# Designing a minibinder against PrgE

The target is the type III secretion system protein PrgE, from Bacillota.

Target sequence: MKYERPQERGNQVNEFSTGTHTGQISKVVKTRSKKGNDMFVLTVTGENEENGVYFLTFGTEYTEANLSYILASIQDNGVDIPDEIDFGFNKDTFYFLTNKDVYIRVEEQDYNGKKRQAIVDFIPVDEYAKDDMFADGITSEDRGK

Starting binder: QEEEEEDEEDADWEAENILTEKEFAIFLAMFLNMLRFFLEANEEGDEEEEEEMMDALGDFRNLLIEQLRLYLARAARQ

In silico complex, binder last:
Amino acid sequence: MKYERPQERGNQVNEFSTGTHTGQISKVVKTRSKKGNDMFVLTVTGENEENGVYFLTFGTEYTEANLSYILASIQDNGVDIPDEIDFGFNKDTFYFLTNKDVYIRVEEQDYNGKKRQAIVDFIPVDEYAKDDMFADGITSEDRGK
Amino acid sequence: QEEEEEDEEDADWEAENILTEKEFAIFLAMFLNMLRFFLEANEEGDEEEEEEMMDALGDFRNLLIEQLRLYLARAARQ
Repeated sequence: MKYERPQERGNQVNEFSTGTHTGQISKVVKTRSKKGNDMFVLTVTGENEENGVYFLTFGTEYTEANLSYILASIQDNGVDIPDEIDFGFNKDTFYFLTNKDVYIRVEEQDYNGKKRQAIVDFIPVDEYAKDDMFADGITSEDRGK
Repeated sequence: QEEEEEDEEDADWEAENILTEKEFAIFLAMFLNMLRFFLEANEEGDEEEEEEMMDALGDFRNLLIEQLRLYLARAARQ
């Protein structure tokens, strides 16, 4: 590696680029939404020191699906999902999610010409592998196996 | 229904629920980015989009305020 003396480092955050990534849930924070819903805030750290955040809100019609996608992504990273945990807003889930490898999808949010990157989903390995495109010829047309 | 079991549970979560200084700086940067995004969107957004964005900003702001209080309490012990 060729060394170059850094000039000055601002307090900058590396964002994930648009697309799918591997990452790790490096921190879970329990809190409460403004509307009064229990919520976990998940920090996801990427392989290139990217950082992103995902808000998991409990008590909505979407909670079970959202949590299931997170668990599926963890499972696809080689982790058995324990039957004894009642997954929800509780200590066991909080600790289970911490330090788990995941796959995520990041989308660019564009609003009046301003852009930011946001983690929109946790995804299973087959969605990650499809976007990674191991070969240019691999498309949904090849799903015959 | 004794608090002994909940004390163990509470102690574990509470210790893990505090952001480090680095983590807080990342959250603050993300909040400021979202705020800027909201302010510029509000020029052309309708009332429904404005309300959803304000709710999200409020949740993020409350999280940061709570975490700042916890960070300061931890720093005072060190």

All structures and effects here are predictions from a model, and none has been checked by experiment.

## Binder helices 1 and 3

The starting binder, the first template, has no reliably modelled position on the target, so its Phe60 has no known partner. Could F60Y cost it some predicted grip?

Prediction: No, the grip stays about as before. The mutant is equally hard to place, and the template stands.

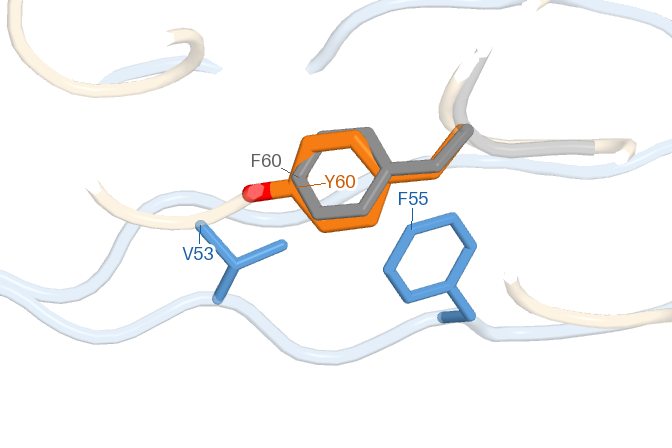
F60Y near target Val53 and Phe55, with the old side chain gray, the new one orange and target residues blue. Throughout, dashed lines are the polar contacts of just the one model drawn; only those that persist from model to model count as bonds in the text.

Binder Glu9 in helix 1 and Leu19 in the following loop also lack dependable contacts. Is E9L with L19K affinity-enhancing, affinity-reducing or affinity-neutral in the model?

Prediction: Affinity-reducing, and both are dropped. With the binding position still uncertain, contacts cannot explain why.

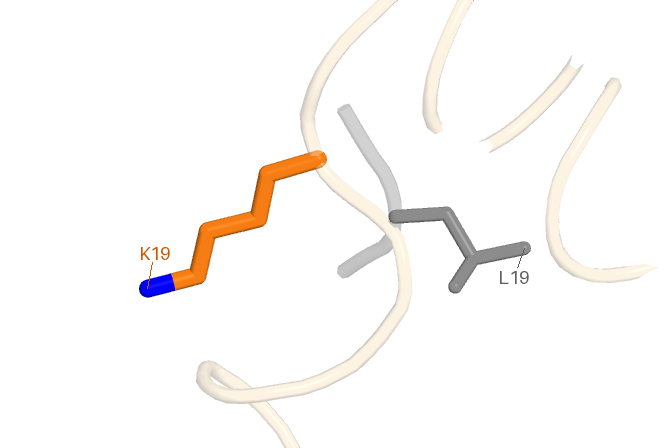
L19K, with the old binder laid onto the new pose and no target residue close enough to draw.

Binder Trp13, in helix 1, has no established partner either. Should W13E improve binding, or be a liability?

Prediction: Neither; it's neutral. Glu13 lies against target Lys30 and Lys91, forming a salt bridge with Lys30, but this brings no overall gain and Trp13 stays.

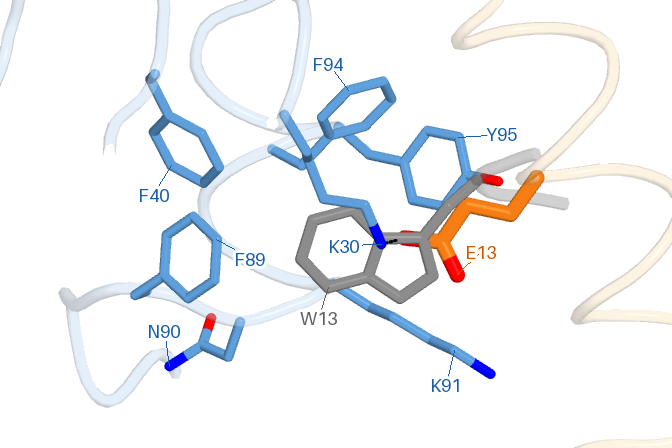
W13E among target Lys30, Lys91, Phe94 and Tyr95.

Binder Ala56 sits in helix 3 of the same unplaced template. How would you describe the impact of A56E on binding?

Prediction: Positive, most likely, and this mutant becomes the template. Glu56 only grazes target Phe55 and Arg116, though attraction to the positive arginine may help settle the binder.

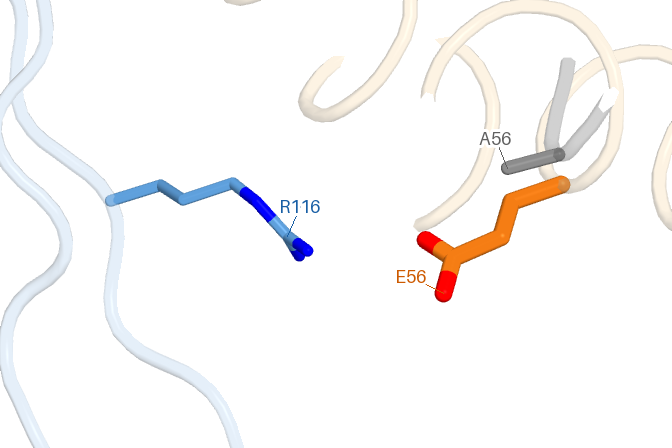
A56E beside target Arg116.

## Across the three helices

In helix 2, binder Ala41 rests on target Tyr111 and Lys114, with a backbone hydrogen bond to Asn112. In helix 3, Asp59 touches target Ser33 and Met39 and hydrogen-bonds to the Lys34 backbone. Could A41N with D59E cost some predicted grip?

Prediction: Yes, the grip loosens, and the template stands. The mutant can no longer be placed reliably. Either larger side chain might crowd its site.

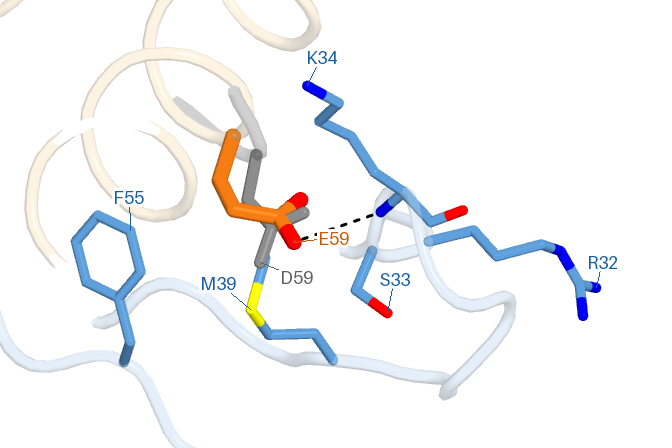
D59E near target Ser33, Lys34, Met39 and Phe55.

Binder Trp13 now lies against target Lys30, Phe40, Asn90, Lys91, Phe94 and Tyr95, while Leu63 in helix 3 meets target Val29 and Val41. Which affinity category would you predict for W13F with L63A?

Prediction: Strongly affinity-enhancing, giving a new template. Phe13 keeps target Lys91, Phe94 and Tyr95. Ala63 touches target Thr31, and binder Asn62 gains hydrogen bonds to Thr31 and the Arg32 backbone. The smaller alanine may let helix 3 approach this strand, although the two mutations are not separated here.

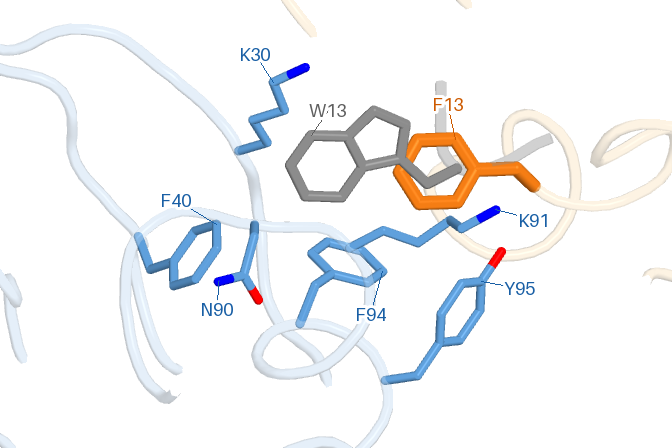
W13F among target Lys30, Lys91, Phe94 and Tyr95.

Binder Ala29 in helix 2 brushes target Val13, and Gly45 in the next loop brushes target Asn112. Binder Asp59 contacts target Ser33, Met39, Phe55 and the Lys34 backbone. Should A29Q, G45M and D59N together improve binding, or be a liability?

Prediction: They improve binding and enter the template. Gln29 reaches target Asn11 and Val13, Met45 covers Tyr111, and Asn59 preserves the aspartate's contacts. Added packing is a plausible cause, but no single mutation can take the credit.

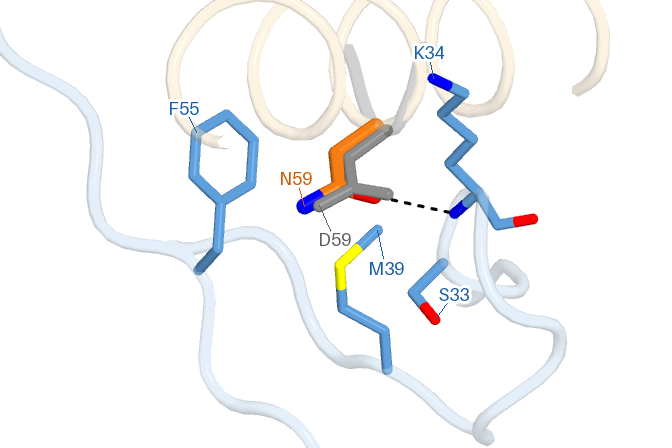
D59N near target Ser33, Lys34, Met39 and Phe55.

## Position 13 on helix 1

Binder Phe13 nestles against target Lys30, Lys91, Phe94 and Tyr95. What impact on binding would you expect from F13I?

Prediction: Negligible, most likely, so Phe13 stays. Ile13 retains only target Lys91, but new hydrogen bonds, from binder Glu16 to target Tyr95 and from the binder's Ile18 backbone to target Lys27, may compensate.

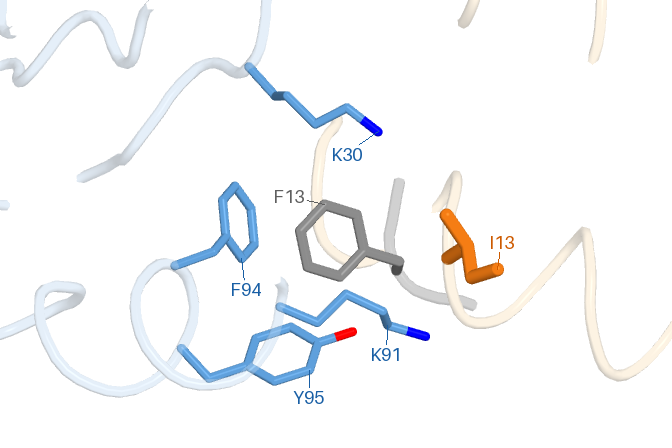
F13I near target Lys30, Lys91, Phe94 and Tyr95.

With Phe13 in that same patch, could F13W cost the binder some predicted grip?

Prediction: No, the grip barely changes, and the template stands. The larger ring adds target Phe40 and Asn90 but loses Tyr95. Since restoring tryptophan costs so little, L63A probably supplied most of the earlier large gain.

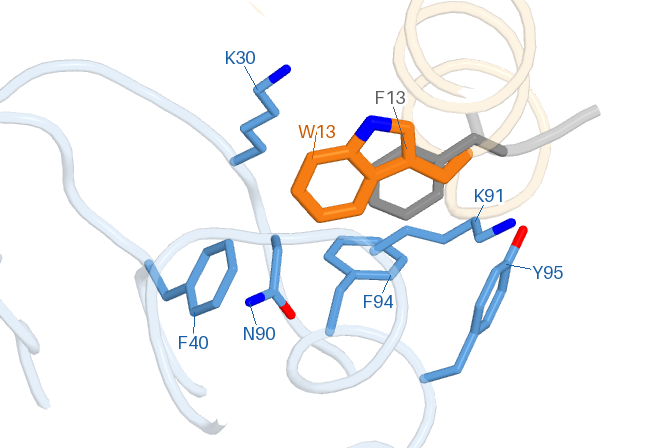
F13W among target Lys30, Phe40, Asn90, Lys91, Phe94 and Tyr95.

## Around target Tyr111 and Lys34

Binder Met53, in helix 3, makes only glancing contact with target Gln109 and Arg116. How would you categorise the modelled effect of M53H on affinity?

Prediction: Affinity-enhancing, and it joins the template. His53 hydrogen-bonds to target Gln109 and lies against Tyr111. A polar ring seems to suit a site offering both an amide and an aromatic partner.

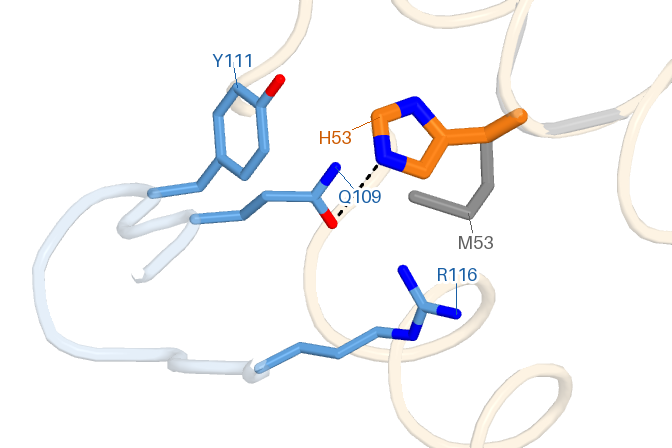
M53H near target Gln109, Tyr111 and Arg116.

Binder Glu44, at the end of helix 2, touches target Tyr111 and Asn112. Is E44S expected to improve binding, or be a liability?

Prediction: Neither; it's neutral, and Glu44 remains. Serine keeps target Tyr111 and gives up Asn112, suggesting that the latter contact contributes little.

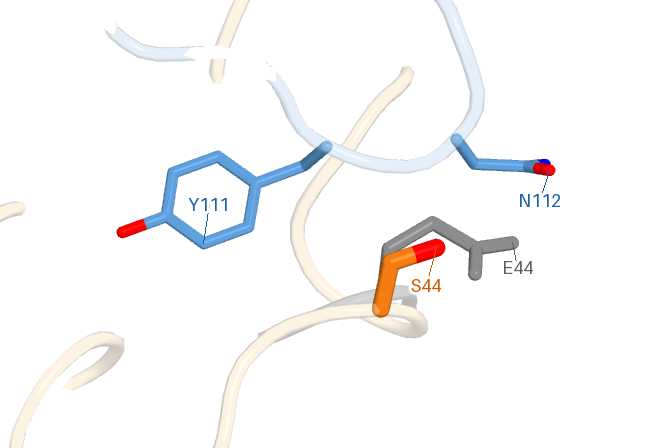
E44S beside target Tyr111 and Asn112.

Binder Gly58, in helix 3, just skims target Lys34. How would you describe the impact of G58A on binding?

Prediction: Negative, most likely, so glycine stays. Ala58 presses on target Lys34, while binder Asn62 loses its hydrogen bond to the target's Ser33 backbone. Even a methyl group may push this close-fitting helix out of position.

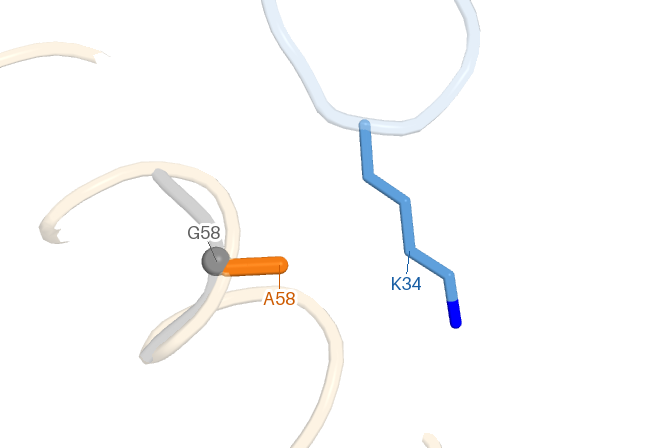
G58A beside target Lys34.

## Helix 3 and other sites

Binder Glu6, near the N-terminus, has no steady partner. In helix 3, Met54 grazes target Lys34 and Gln67 grazes target Val29. Could E6K, M54I and Q67R together cost some predicted grip?

Prediction: Yes, the grip loosens, and none is kept. Lys6 stays free, Ile54 still grazes Lys34, and Arg67 leans on Val29. These contacts do not explain the loss, though added positive charge may be unwelcome on this lysine-rich target surface.

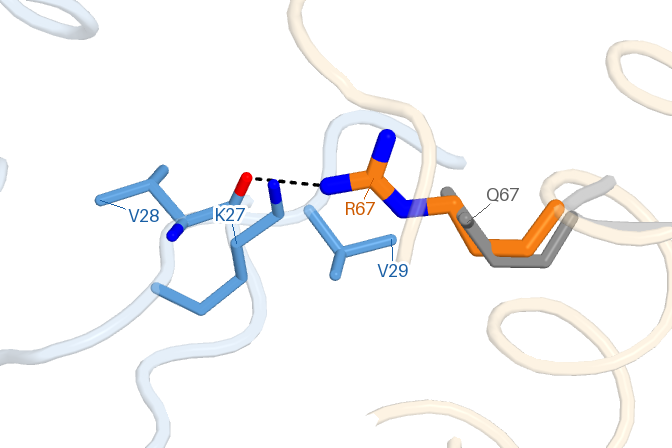
Q67R near target Lys27, Val28 and Val29.

Binder Ala25, in helix 2, makes no lasting target contact. Would you predict A25G to be affinity-enhancing, affinity-reducing or affinity-neutral?

Prediction: Affinity-neutral, and the template stands. Gly25 has no steady partner either, so the methyl group appears dispensable.

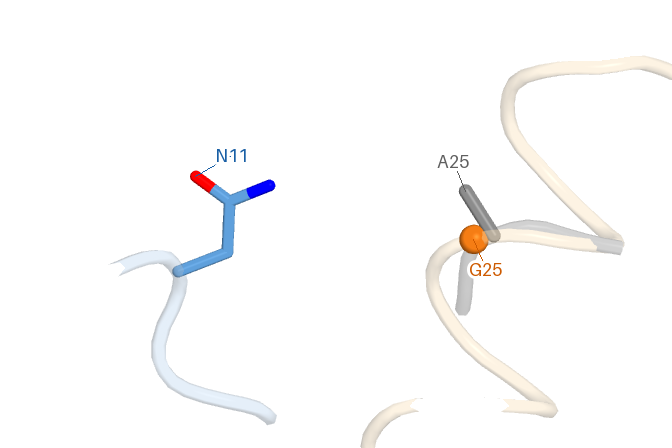
A25G near target Asn11.

Binder Phe13 touches target Lys30, Asn90, Lys91 and Phe94, and Met34 in helix 2 rests on target Arg116. Binder Asn62 hydrogen-bonds through its backbone to target Thr31, and also bonds to the Arg32 and Ser33 backbone. Should F13A, M34Q and N62D together improve binding, or be a liability?

Prediction: They're a severe liability and are discarded. Gln34 gains a hydrogen bond to target Arg116, but Ala13 hardly reaches its patch, Asp62 loses the asparagine's hydrogen bonds, and binder His53 lets go of target Gln109. This mutant alone cannot apportion the damage.

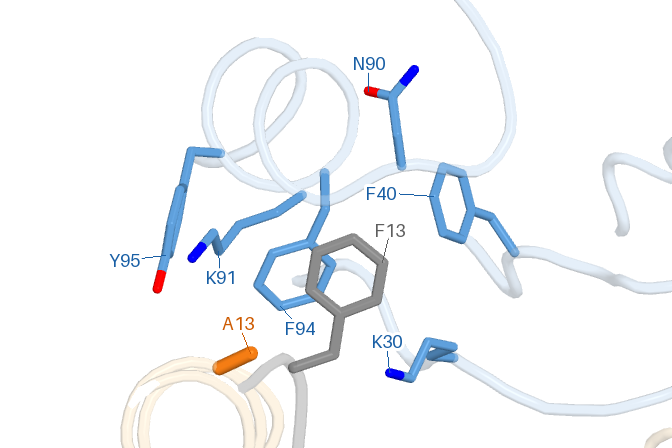
F13A near target Lys30, Lys91, Phe94 and Tyr95.

In the template, binder Asn62 still bonds to target Thr31, Arg32 and Ser33. What impact on binding would you expect from N62D alone?

Prediction: Strongly negative, most likely, so Asn62 stays. Those bonds vanish, as does the salt bridge from binder Glu56 to target Arg116. Aspartate is about the same size but cannot donate side-chain hydrogen bonds, which the target's backbone probably requires. This mutation could by itself account for the previous mutant's large loss.

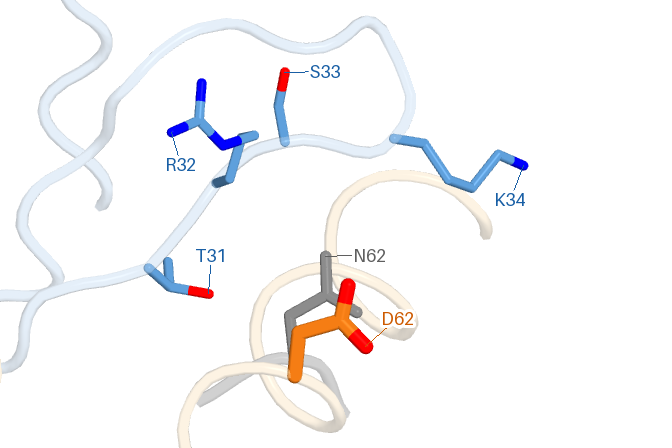
N62D beside target Thr31, Arg32, Ser33 and Lys34.

## Helix 1 and accompanying sites

Binder Glu16, in helix 1, rests on target Tyr95, Ala25 has no steady partner, and Phe60 lies against target Val53 and Phe55. Could E16D, A25G and F60Y together cost some predicted grip?

Prediction: No, the grip tightens, and all three enter the template. Asp16 adds a hydrogen bond to target Tyr95, and binder Asp10 gains a salt bridge with target Lys91. Gly25 remains free and Tyr60 keeps the same partners. The shorter acid at position 16 is a plausible contributor, but it is not tested alone.

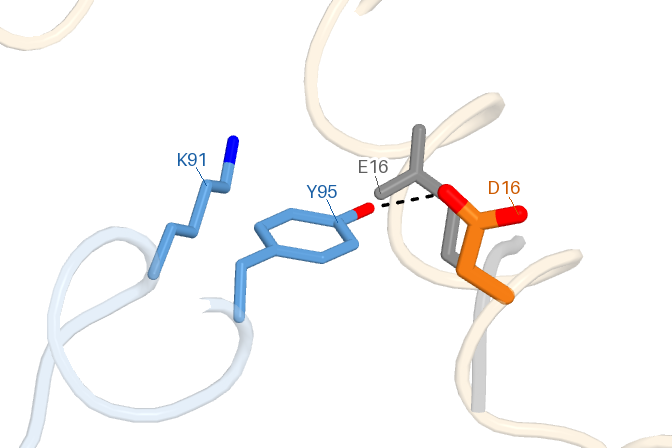
E16D near target Lys91 and Tyr95.

Neither binder Glu14 in helix 1 nor Arg69 in helix 3 contacts the target consistently. Which affinity category would you predict for E14D with R69D?

Prediction: Affinity-reducing, and both are dropped. Asp14 forms a salt bridge with target Lys30, while Asp69 touches nothing steadily. However, binder Asp10 loses target Lys91 and Phe13 loses Tyr95. Helix 1 may shift unfavorably, or aspartate's poor helix-forming tendency may matter.

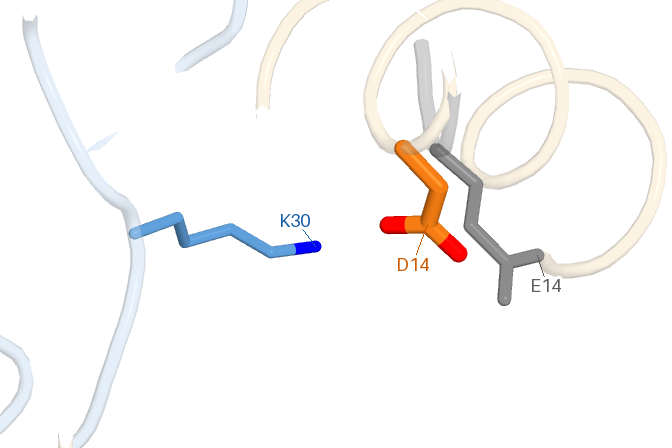
E14D beside target Lys30.

## The whole interface

The best design carries W13F, E16D, A25G, A29Q, G45M, M53H, A56E, D59N, F60Y and L63A. It is predicted to bind far better than the start, with a confidently modelled interface.

Final binder: QEEEEEDEEDADFEADNILTEKEFGIFLQMFLNMLRFFLEANEEMDEEEEEEHMDELGNYRNALIEQLRLYLARAARQ

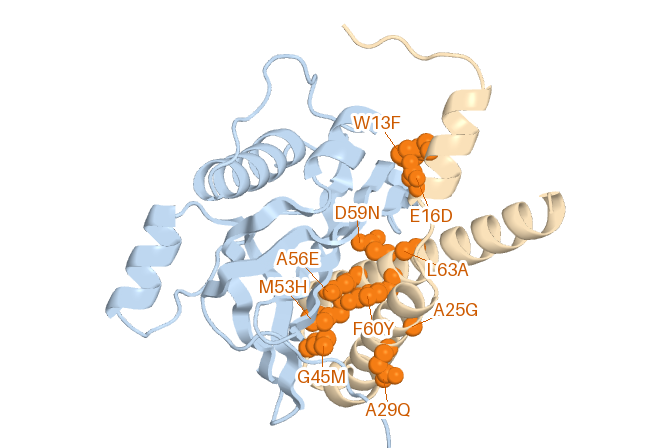
The final complex, with the target pale blue, the binder pale orange and side chains that differ from the start as orange spheres.

What does PrgE want from a binder?

The predictions favor a close fit between binder helix 3 and target residues 31 to 34. Asn62 is the clearest requirement, bonding to the target's backbone. Around it, they favor glycine at 58, probably a small residue at 63, and a short polar side chain such as asparagine at 59. Further along, His53 pairs with target Gln109 and Tyr111, and Glu56 forms a salt bridge with Arg116.

Helix 2 supplies much of the modelled packing, though it is less thoroughly tested. Binder Phe27 and Met30 meet target Val53, while Phe37, Ala41 and the loop residue Met45 surround target Tyr111. On helix 1, phenylalanine, tryptophan and isoleucine serve about equally at 13, and Asp16 bonds to target Tyr95. Binder Asp10, Glu23 and Asp55 pair with target lysines.

The predictions argue against aspartate at 62, extra bulk at 58 and, less certainly, enlarging 41 and 59 together or adding positive charge. A new salt bridge does not guarantee a predicted gain, especially when it comes at the expense of existing contacts.